Researcher: The target is an Arm DNA-binding domain-containing protein from Bacteroidales, and the starting design is a 64-residue minibinder.

Target: MERKRFSVLFFIKRSKLLKNGEAPVRVRVTYDRLYVELQLKRSVKVPLWSQEKEKSTGKDRNSVELNHYIDALRVKFYQIYQDLELEGKIISARAIVNRYQGKDETFKTLYNVFKEHNDNCRKLIGTDYTDITVRRYDNCLKYLMELVKRDYKVDDMGLNLIIGKGEEAV

Starting design: MKIKLYDAKTEELLAELESDDYFEGIMFLIRAIEYYEKRQKNVIRIEIEYNGKPYIFILTPKPQ

A model of the two together, with the target as the first chain:
């Protein structure tokens, strides 16, 4: 049975109308039942919004511009998802949104967090550290990674994880 | 270094450490992971704050 892993949903917040009576438009990026929401700094008149079509049904300038923006953004999120797949990187809703926002944060694996520390210590052998101490650190990291690889599958969620627990997929 | 392990499903805090000692931190991880692997097949969320930056990892047990 195929499992839906990635989705993008556009919707409005009817309960939080702006002073002009329009509802703010939001997007929810979902991957494996976890999601990140963004407020799009765009709004629409409630009667014009079609949740089935995920766009405005209006013909006014705001509706036309909004619908173009939604179409472009949907394509962009799918492109980012495909890029992450082709790169062999760990995929999450936060990773997709981070890429979209131009936050070029390198996602760190568990190994890389500690390896960078050990490498920095290695540069300071003779001043702040002994060779024996750094070798001990390297051996501990090796054992940790052997343990994790043996017993677990590791899913690295990235540096600036914001997890909203969405509805479970059925 | 601050390290917290949670049960990813229940959000229960399983173990935590705050230490300035790098070796103590990595040994804590090793011991905690060994303990929970042997007792329960939990999905574990590891939160590490190191050098002011947060890192989050999910460990999913392999099938028996």
């Amino acid at each position: 049975m195929e499992r839906k892993r990635f989705s993008v949903l556009f919707f409005i917040k009817r309960s939080k109308l702006l002073k002009n009576g329009e509802a703010p438009v939001r997007v929810r990026v979902t991957y494996d039942r976890l999601y990140v929401e963004l407020q799009l700094k765009r709004s629409v008149k409630v009667p014009l919004w079609s949740q089935e079509k995920e766009k405005s049904t209006g013909k006014d300038r705001n509706s036309v511009e909004l619908n173009h923006y939604i179409d472009a953004l949907r394509v962009k999120f799918y492109q980012i998802y495909q890029d992450l797949e082709l790169e062999g990187k760990i995929i999450s809703a936060r990773a997709i949104v981070n890429r979209y926002q131009g936050k070029d944060e390198t996602f760190k694996t568990l190994y890389n967090v500690f390896k960078e520390h050990n490498d920095n210590c290695r540069k300071l052998i003779g001043t702040d550290y002994t060779d024996i101490t750094v070798r001990r650190y390297d051996n501990c990291l090796k054992y940790l990674m052997e343990l994790v690889k043996r017993d677990y599958k590791v899913d690295d969620m990235g540096l600036n994880l914001i997890i909203g627990k969405g509805e479970e997929a059925v | 270094m601050k390290i917290k392990l949670y049960d990813a499903k229940t959000e229960e805090l399983l173990a935590e450490l705050e230490s300035d000692d790098y070796f103590e931190g990595i040994m804590f991880l090793i011991r905690a992971i060994e303990y929970y692997e042997k007792r329960q097949k939990n999905v574990i969320r590891i939160e590490i704050e190191y050098n002011g930056k947060p890192y989050i990892f999910i460990l999913t047990p392999k099938p028996q």

How does the binder sit?

Modeller: All structures and binding effects here are computed by a model, not measured. The binder's first helix lays Y22, F23, I26, L29, I30 and I33 along a largely hydrophobic target surface that includes F114, Y137, C140, L144 and L147. Further along, binder E37 lies near target D151. The binder's last strand and tail run beside the target chain, making backbone hydrogen bonds.

Researcher: What does the binder mutation I48Y do?

Modeller: Predicted binding is about the same, so I48 stays. In the third strand, isoleucine rests against target F114. The larger tyrosine also reaches target V113, as does binder F57, while binder M1 loses F114. These gains and losses may cancel.

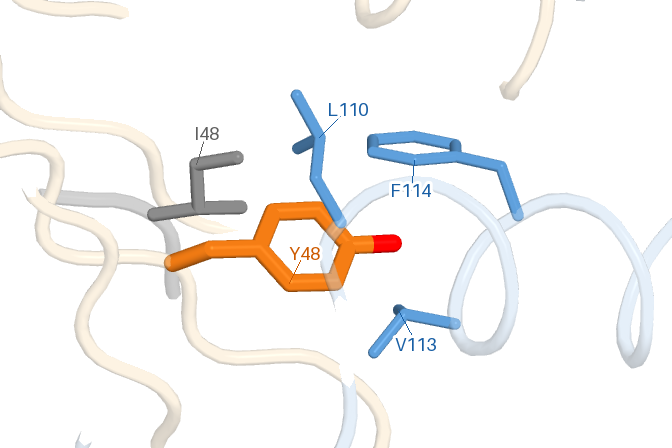
I48Y beside target L110, V113 and F114, with the old side chain in gray, the new one in orange and target residues in blue. The close-ups each come from a single predicted structure, whose polar contacts are dashed; some don't hold up in repeat predictions, and the text doesn't count them.

Researcher: And E37S, in the first helix?

Modeller: It is computed to be favorable and is carried forward. Glutamate holds a negative charge close to target D151, which is also negative. Serine instead hydrogen bonds to D151 and touches target Y152. Relief of charge repulsion is the likely benefit, even though binder I58 loses a backbone hydrogen bond to target D155.

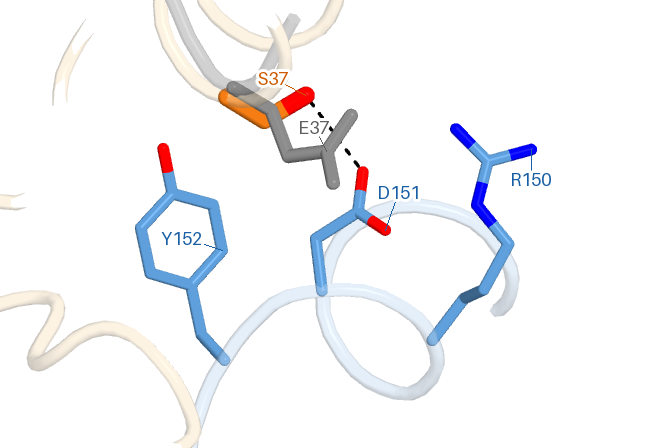
E37S near target R150, D151 and Y152, with the old binder overlaid on the new pose.

Researcher: What about Y55I together with K62Y?

Modeller: This design is a poorer predicted binder than the best design so far, and neither mutation is kept. Y55, in the fourth strand, normally touches target V113, while K62 in the tail hydrogen bonds to the target backbone from K149 to D151. The model cannot place the variant reliably, so its contacts are unknown, and either mutation could be responsible.

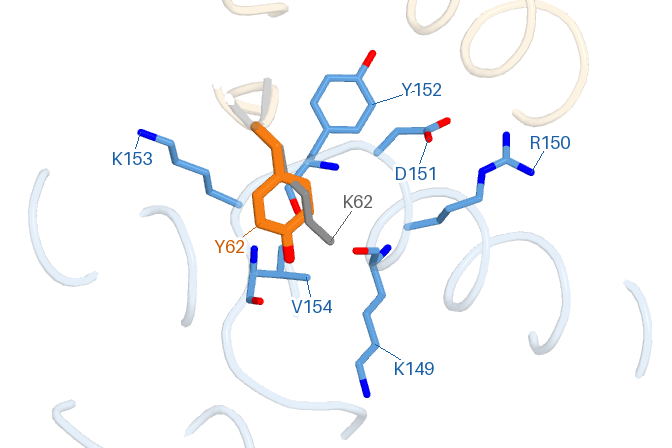
K62Y overlaid on the earlier design's pose, beside target K149 through V154.

Researcher: How do Y22F and M27A fare as a pair?

Modeller: The modelled interface deteriorates, so both helix mutations are dropped. Phenylalanine keeps the ring contacts with target F114, H117 and Y137, but lacks tyrosine's hydroxyl and loses the hydrogen bond to target N118. Alanine gives up methionine's faint contact with target C140. The binder also shifts, and the cost cannot be assigned to one mutation.

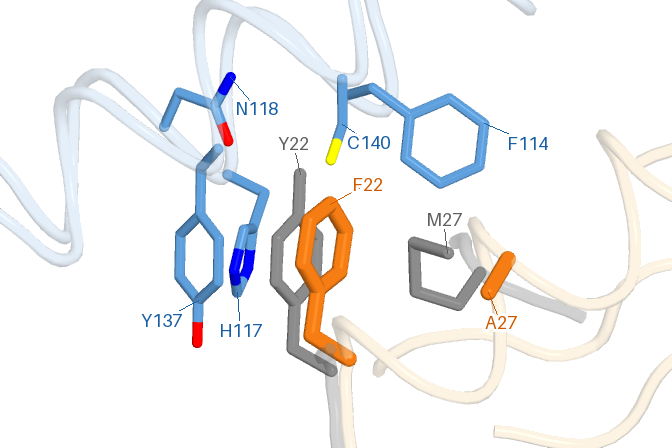
Y22F and M27A with target F114, H117, N118, Y137 and C140.

Researcher: Suppose Y22L is combined with F23E.

Modeller: That design is less likely to bind, by the model, and is set aside. The original rings cover target F114, H117, R136, Y137 and C140. No dependable arrangement emerges for their replacements. Losing aromatic surface while adding a charge is a plausible cause, though the effects are not separated.

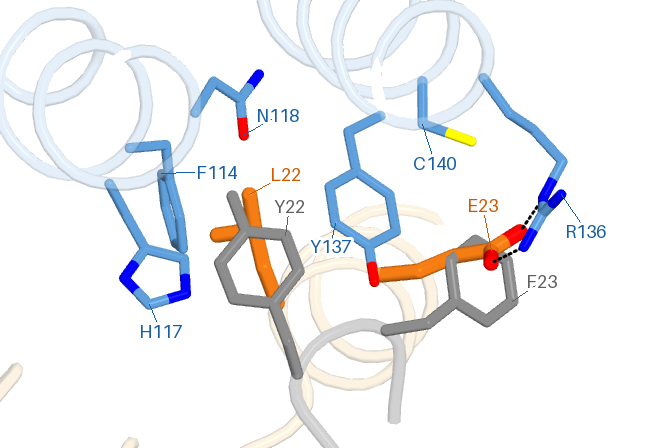
Y22L and F23E with target F114, H117, N118, R136, Y137 and C140.

Researcher: What happens with F23D alone?

Modeller: It is predicted to destabilize the complex, so F23 remains. Phenylalanine lies against target R136, Y137 and C140. Aspartate forms a salt bridge with R136 and still meets Y137, but loses C140. Pairing opposite charges apparently does not replace the ring's broad nonpolar contact.

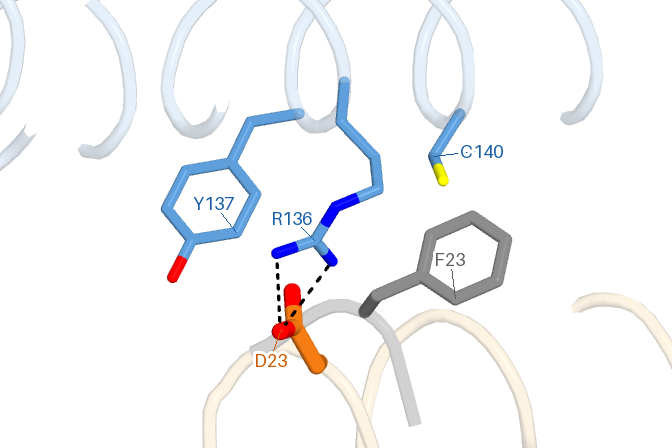
F23D beside target R136, Y137 and C140.

Researcher: And I26M, a turn along the helix?

Modeller: The modelled interface improves, and M26 joins S37 in the best design so far. Methionine retains isoleucine's contacts with target F114, C140 and L141, though not L144. Elsewhere, binder E34 gains a salt bridge to target R150, and binder I33 a backbone hydrogen bond to target Y152. A flexible, unbranched side chain may let the helix settle more comfortably.

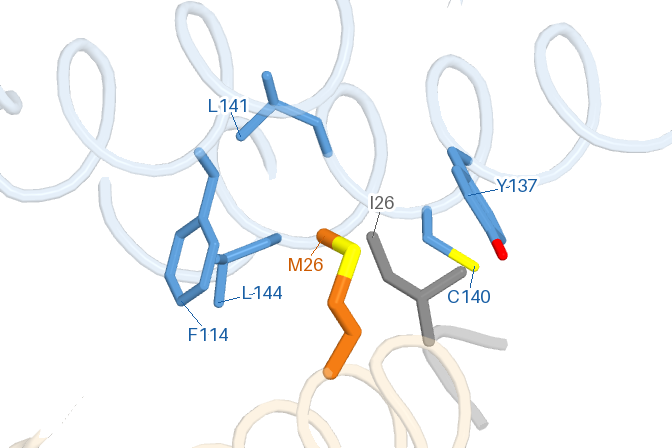
I26M among target F114, Y137, C140, L141 and L144.

Researcher: What does L29V do on that same face?

Modeller: It is computed to be unfavorable, and leucine stays. Leucine spans target F114 and L144, whereas the shorter valine reaches only F114. The newly gained bonds from binder I33 and E34 also disappear. This position seems to need enough length to bridge both hydrophobic residues.

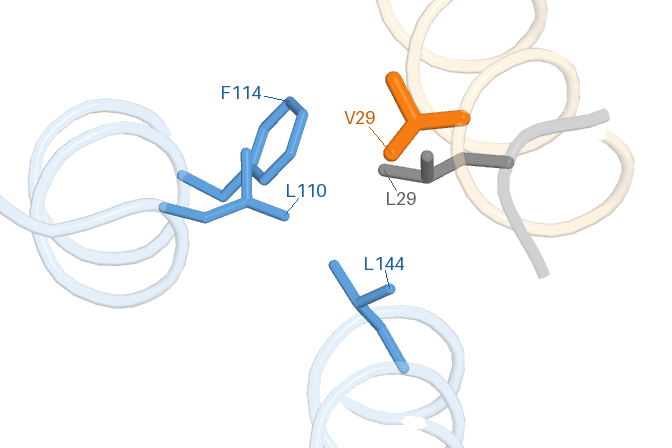
L29V with target L110, F114 and L144.

Researcher: How about I56M, in the fourth strand?

Modeller: Predicted binding is essentially unchanged, and the mutation is not kept. Isoleucine only grazes target L161 and I163, while methionine is modelled against target A72. Switching partners to so little effect suggests that neither contact contributes much.

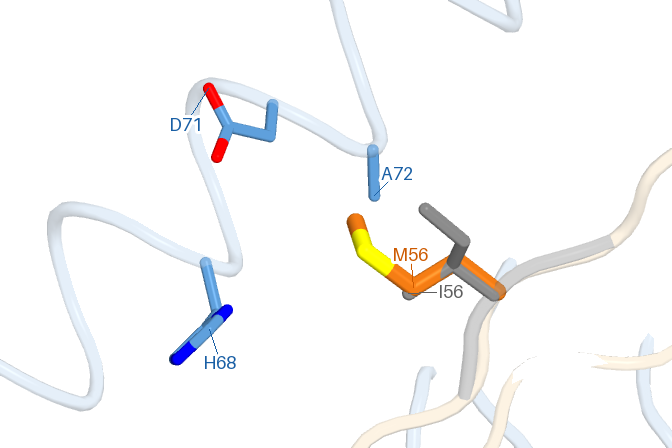
I56M near target H68, D71 and A72, with the old binder overlaid on the new pose.

Researcher: Back in the helix, what does F23I give?

Modeller: A poorer predicted binder, so phenylalanine is retained. Isoleucine touches target R136 and Y137 but, like aspartate, misses C140. Binder I30 loses C140 too, and binder E34 loses its hydrogen bond to target Y143. Hydrophobicity alone appears insufficient here, and the ring's reach and flat shape probably matter.

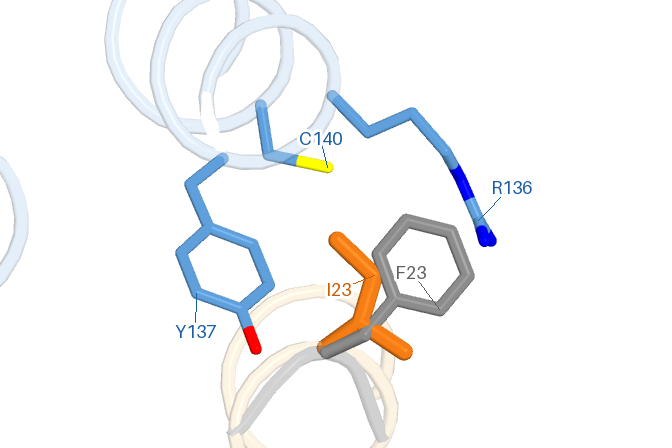
F23I near target R136, Y137 and C140, with the old binder overlaid on the new pose.

Researcher: What about T60D, just past the last strand?

Modeller: The modelled interface deteriorates, and T60 stays. Threonine lies against target K153, their backbones hydrogen bonded. Aspartate loses that pairing and merely brushes target Y152, while binder K62 loses its bond to the backbone of target K149. A side chain can thus affect backbone contacts, perhaps by changing the local conformation.

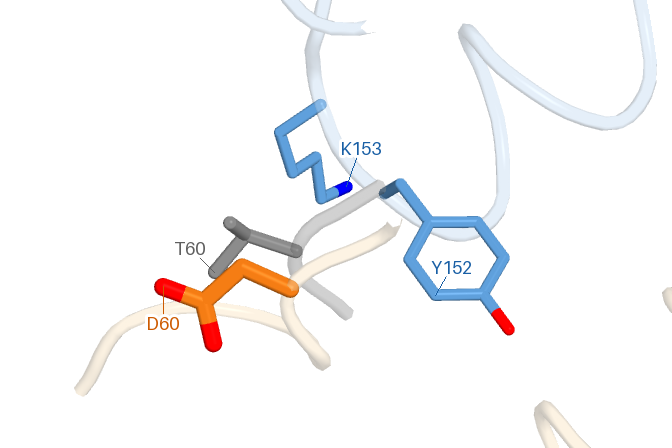
T60D beside target Y152 and K153.

Researcher: And introducing a charge with I56E?

Modeller: The computed effect is about neutral, so I56 remains. Isoleucine skims target L161 and I163, and glutamate skims only L161. The position is probably exposed enough for a charge to stay in contact with water.

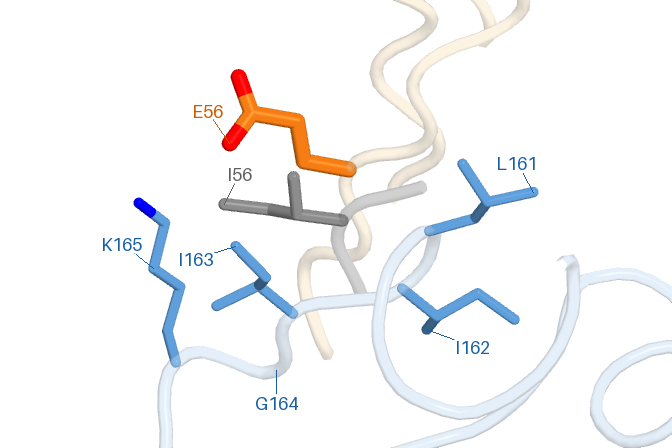
I56E beside target L161 through K165.

Researcher: What comes of S37P with Y50E?

Modeller: This design is far less likely to bind, by the model, and is discarded. S37 hydrogen bonds to target D151, and Y50, in the third strand, to target H117. The variant's placement is too uncertain to give new contacts. Proline can disrupt a helix, and glutamate replaces a ring with a charge, so either or both could contribute.

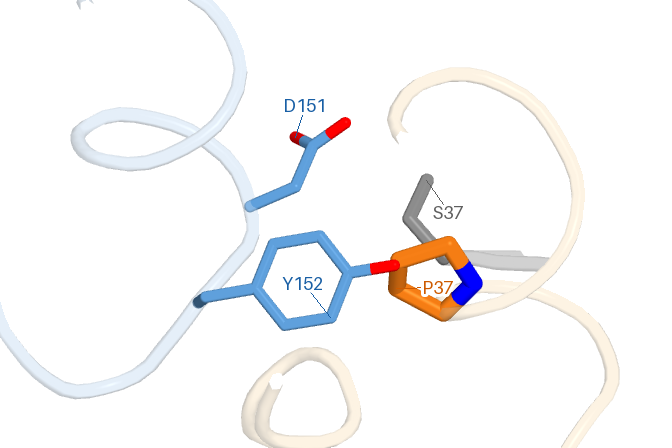
S37P overlaid on the earlier design's pose, beside target D151 and Y152.

Researcher: How does S37A compare with the best design so far?

Modeller: It is about equally likely to bind, by the model, and serine stays. Alanine loses the hydrogen bond to target D151, yet still touches D151 and Y152 and makes a backbone hydrogen bond to the latter. This suggests that E37S helps mainly by removing glutamate, with serine's hydroxyl being dispensable.

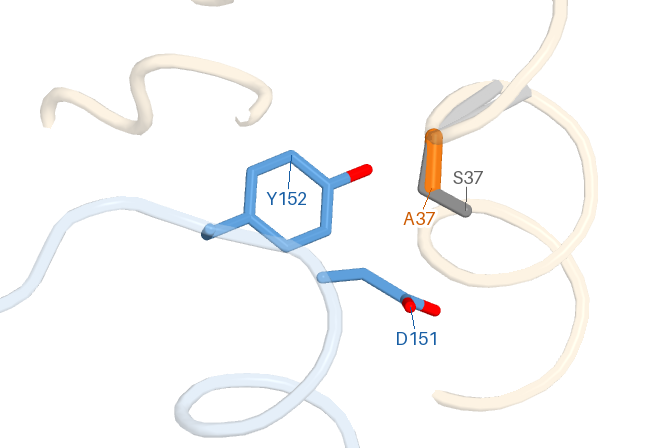
S37A near target D151 and Y152, with the old binder overlaid on the new pose.

Researcher: And P63E, in the tail?

Modeller: Predicted binding hardly moves, so proline is kept. It rests against target K153, whereas glutamate finds no consistent partner. That peripheral contact seems to matter little.

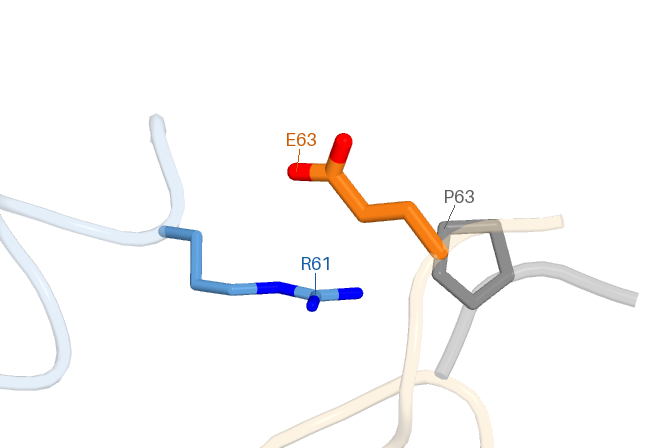
P63E with target R61, the old binder overlaid on the new pose.

Researcher: What does I33L do in the helix?

Modeller: It is predicted to stabilize the complex and is carried forward. Leucine keeps the contact and backbone hydrogen bond with target Y152 but loses target L147. Binder L59 gains target V148, while binder E34 loses its salt bridge. These mixed changes do not clearly explain the gain.

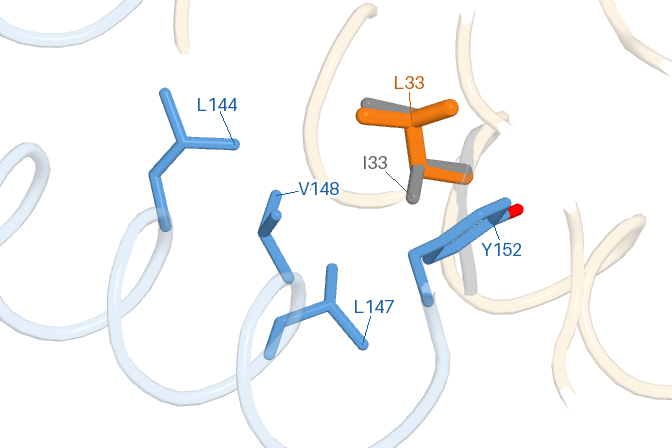
I33L near target L144, L147, V148 and Y152, with the old binder overlaid on the new pose.

Researcher: Then what about L33F with K62N?

Modeller: The pair is computed to be strongly unfavorable and is not kept. Phenylalanine adds contacts with target L110, L144, L147 and V148, but the binder shifts. In the tail, asparagine bonds only to the backbone of target D151, losing lysine's bonds to target K149 and R150. The ring may wedge the helix out of place, the tail may loosen, or both. A side chain that touches more of the target does not guarantee a better design.

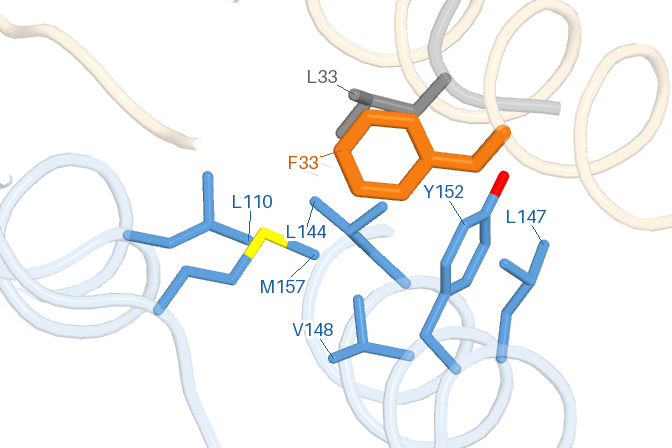
L33F among target L110, L144, L147, V148, Y152 and M157.

Researcher: How do the strand mutations Y50L and I56T fare together?

Modeller: They give a better predicted binder, and both are kept. Leucine gives up tyrosine's hydrogen bond to target H117 but still touches that residue and adds target F114, which binder M1 and I48 now meet too. Threonine, like isoleucine, makes only glancing contacts, and binder E34 regains its salt bridge to target R150. Fuller burial of F114 may explain the gain, but neither mutation is isolated.

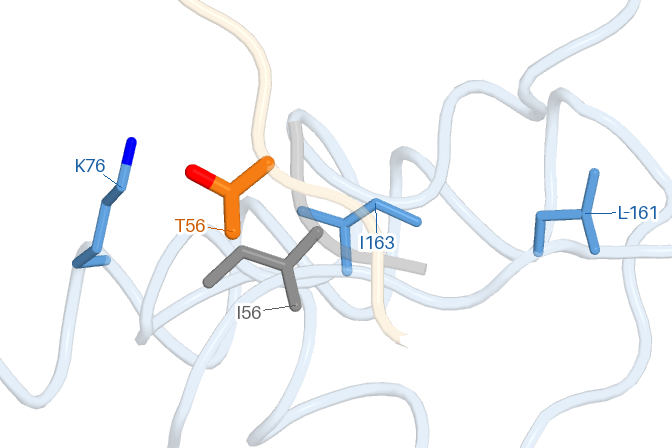
I56T with target K76, L161 and I163.

Researcher: And Y22I with E34F, both in the helix?

Modeller: Together they are predicted to destabilize the complex, so neither is adopted. Isoleucine keeps target F114 and H117 but loses Y137 and the hydrogen bond to N118. Phenylalanine keeps target L147 but forfeits glutamate's hydrogen bond to Y143 and salt bridge to R150. Lost polar interactions at either position could account for the result.

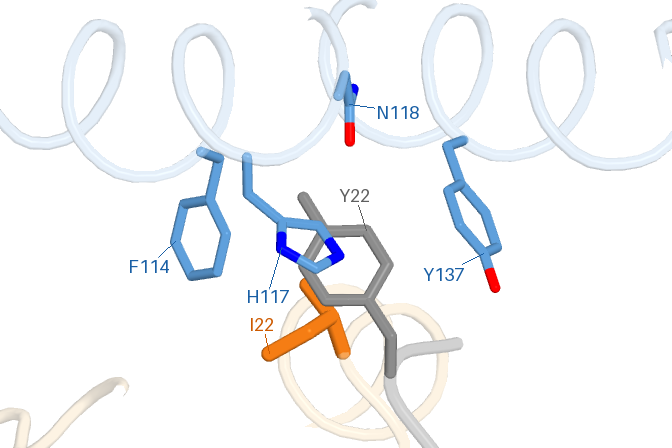
Y22I beside target F114, H117, N118 and Y137.

Researcher: Which design is best overall?

Modeller: The one carrying I26M, I33L, E37S, Y50L and I56T. It is a far better predicted binder than the start, and its interface is modelled with confidence.

Final design: MKIKLYDAKTEELLAELESDDYFEGMMFLIRALEYYSKRQKNVIRIEIELNGKPYTFILTPKPQ

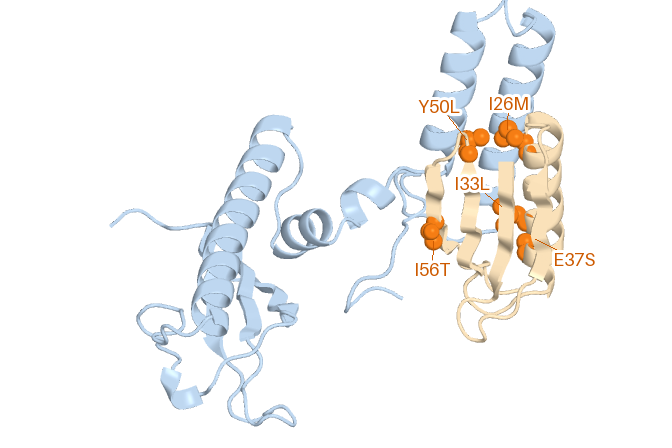
The final complex, with the target in pale blue, the binder in pale orange and side chains that differ from the start as orange spheres.

Researcher: What does this target want from a binder?

Modeller: The predictions favor a hydrophobic helix face fitted to target F114, C140, L144 and Y152. On the binder, that means an aromatic ring at 23, flexible methionine at 26, and leucine at 29 and 33, alongside I30. Binder Y22 and E34 add polar bonds at the edges, and L50 helps cover target F114, though the evidence for these comes from paired mutations. Binder position 37 does best small and uncharged, and T60 and K62 hold the tail against the target backbone. Positions 56 and 63 appear tolerant.

The changes to avoid in the binder, by the model, are a negative charge at 37 or 60, a shorter side chain at 29, and loss of the ring at 23. Proline at 37 and phenylalanine at 33 also call for caution, although each appears only alongside another mutation.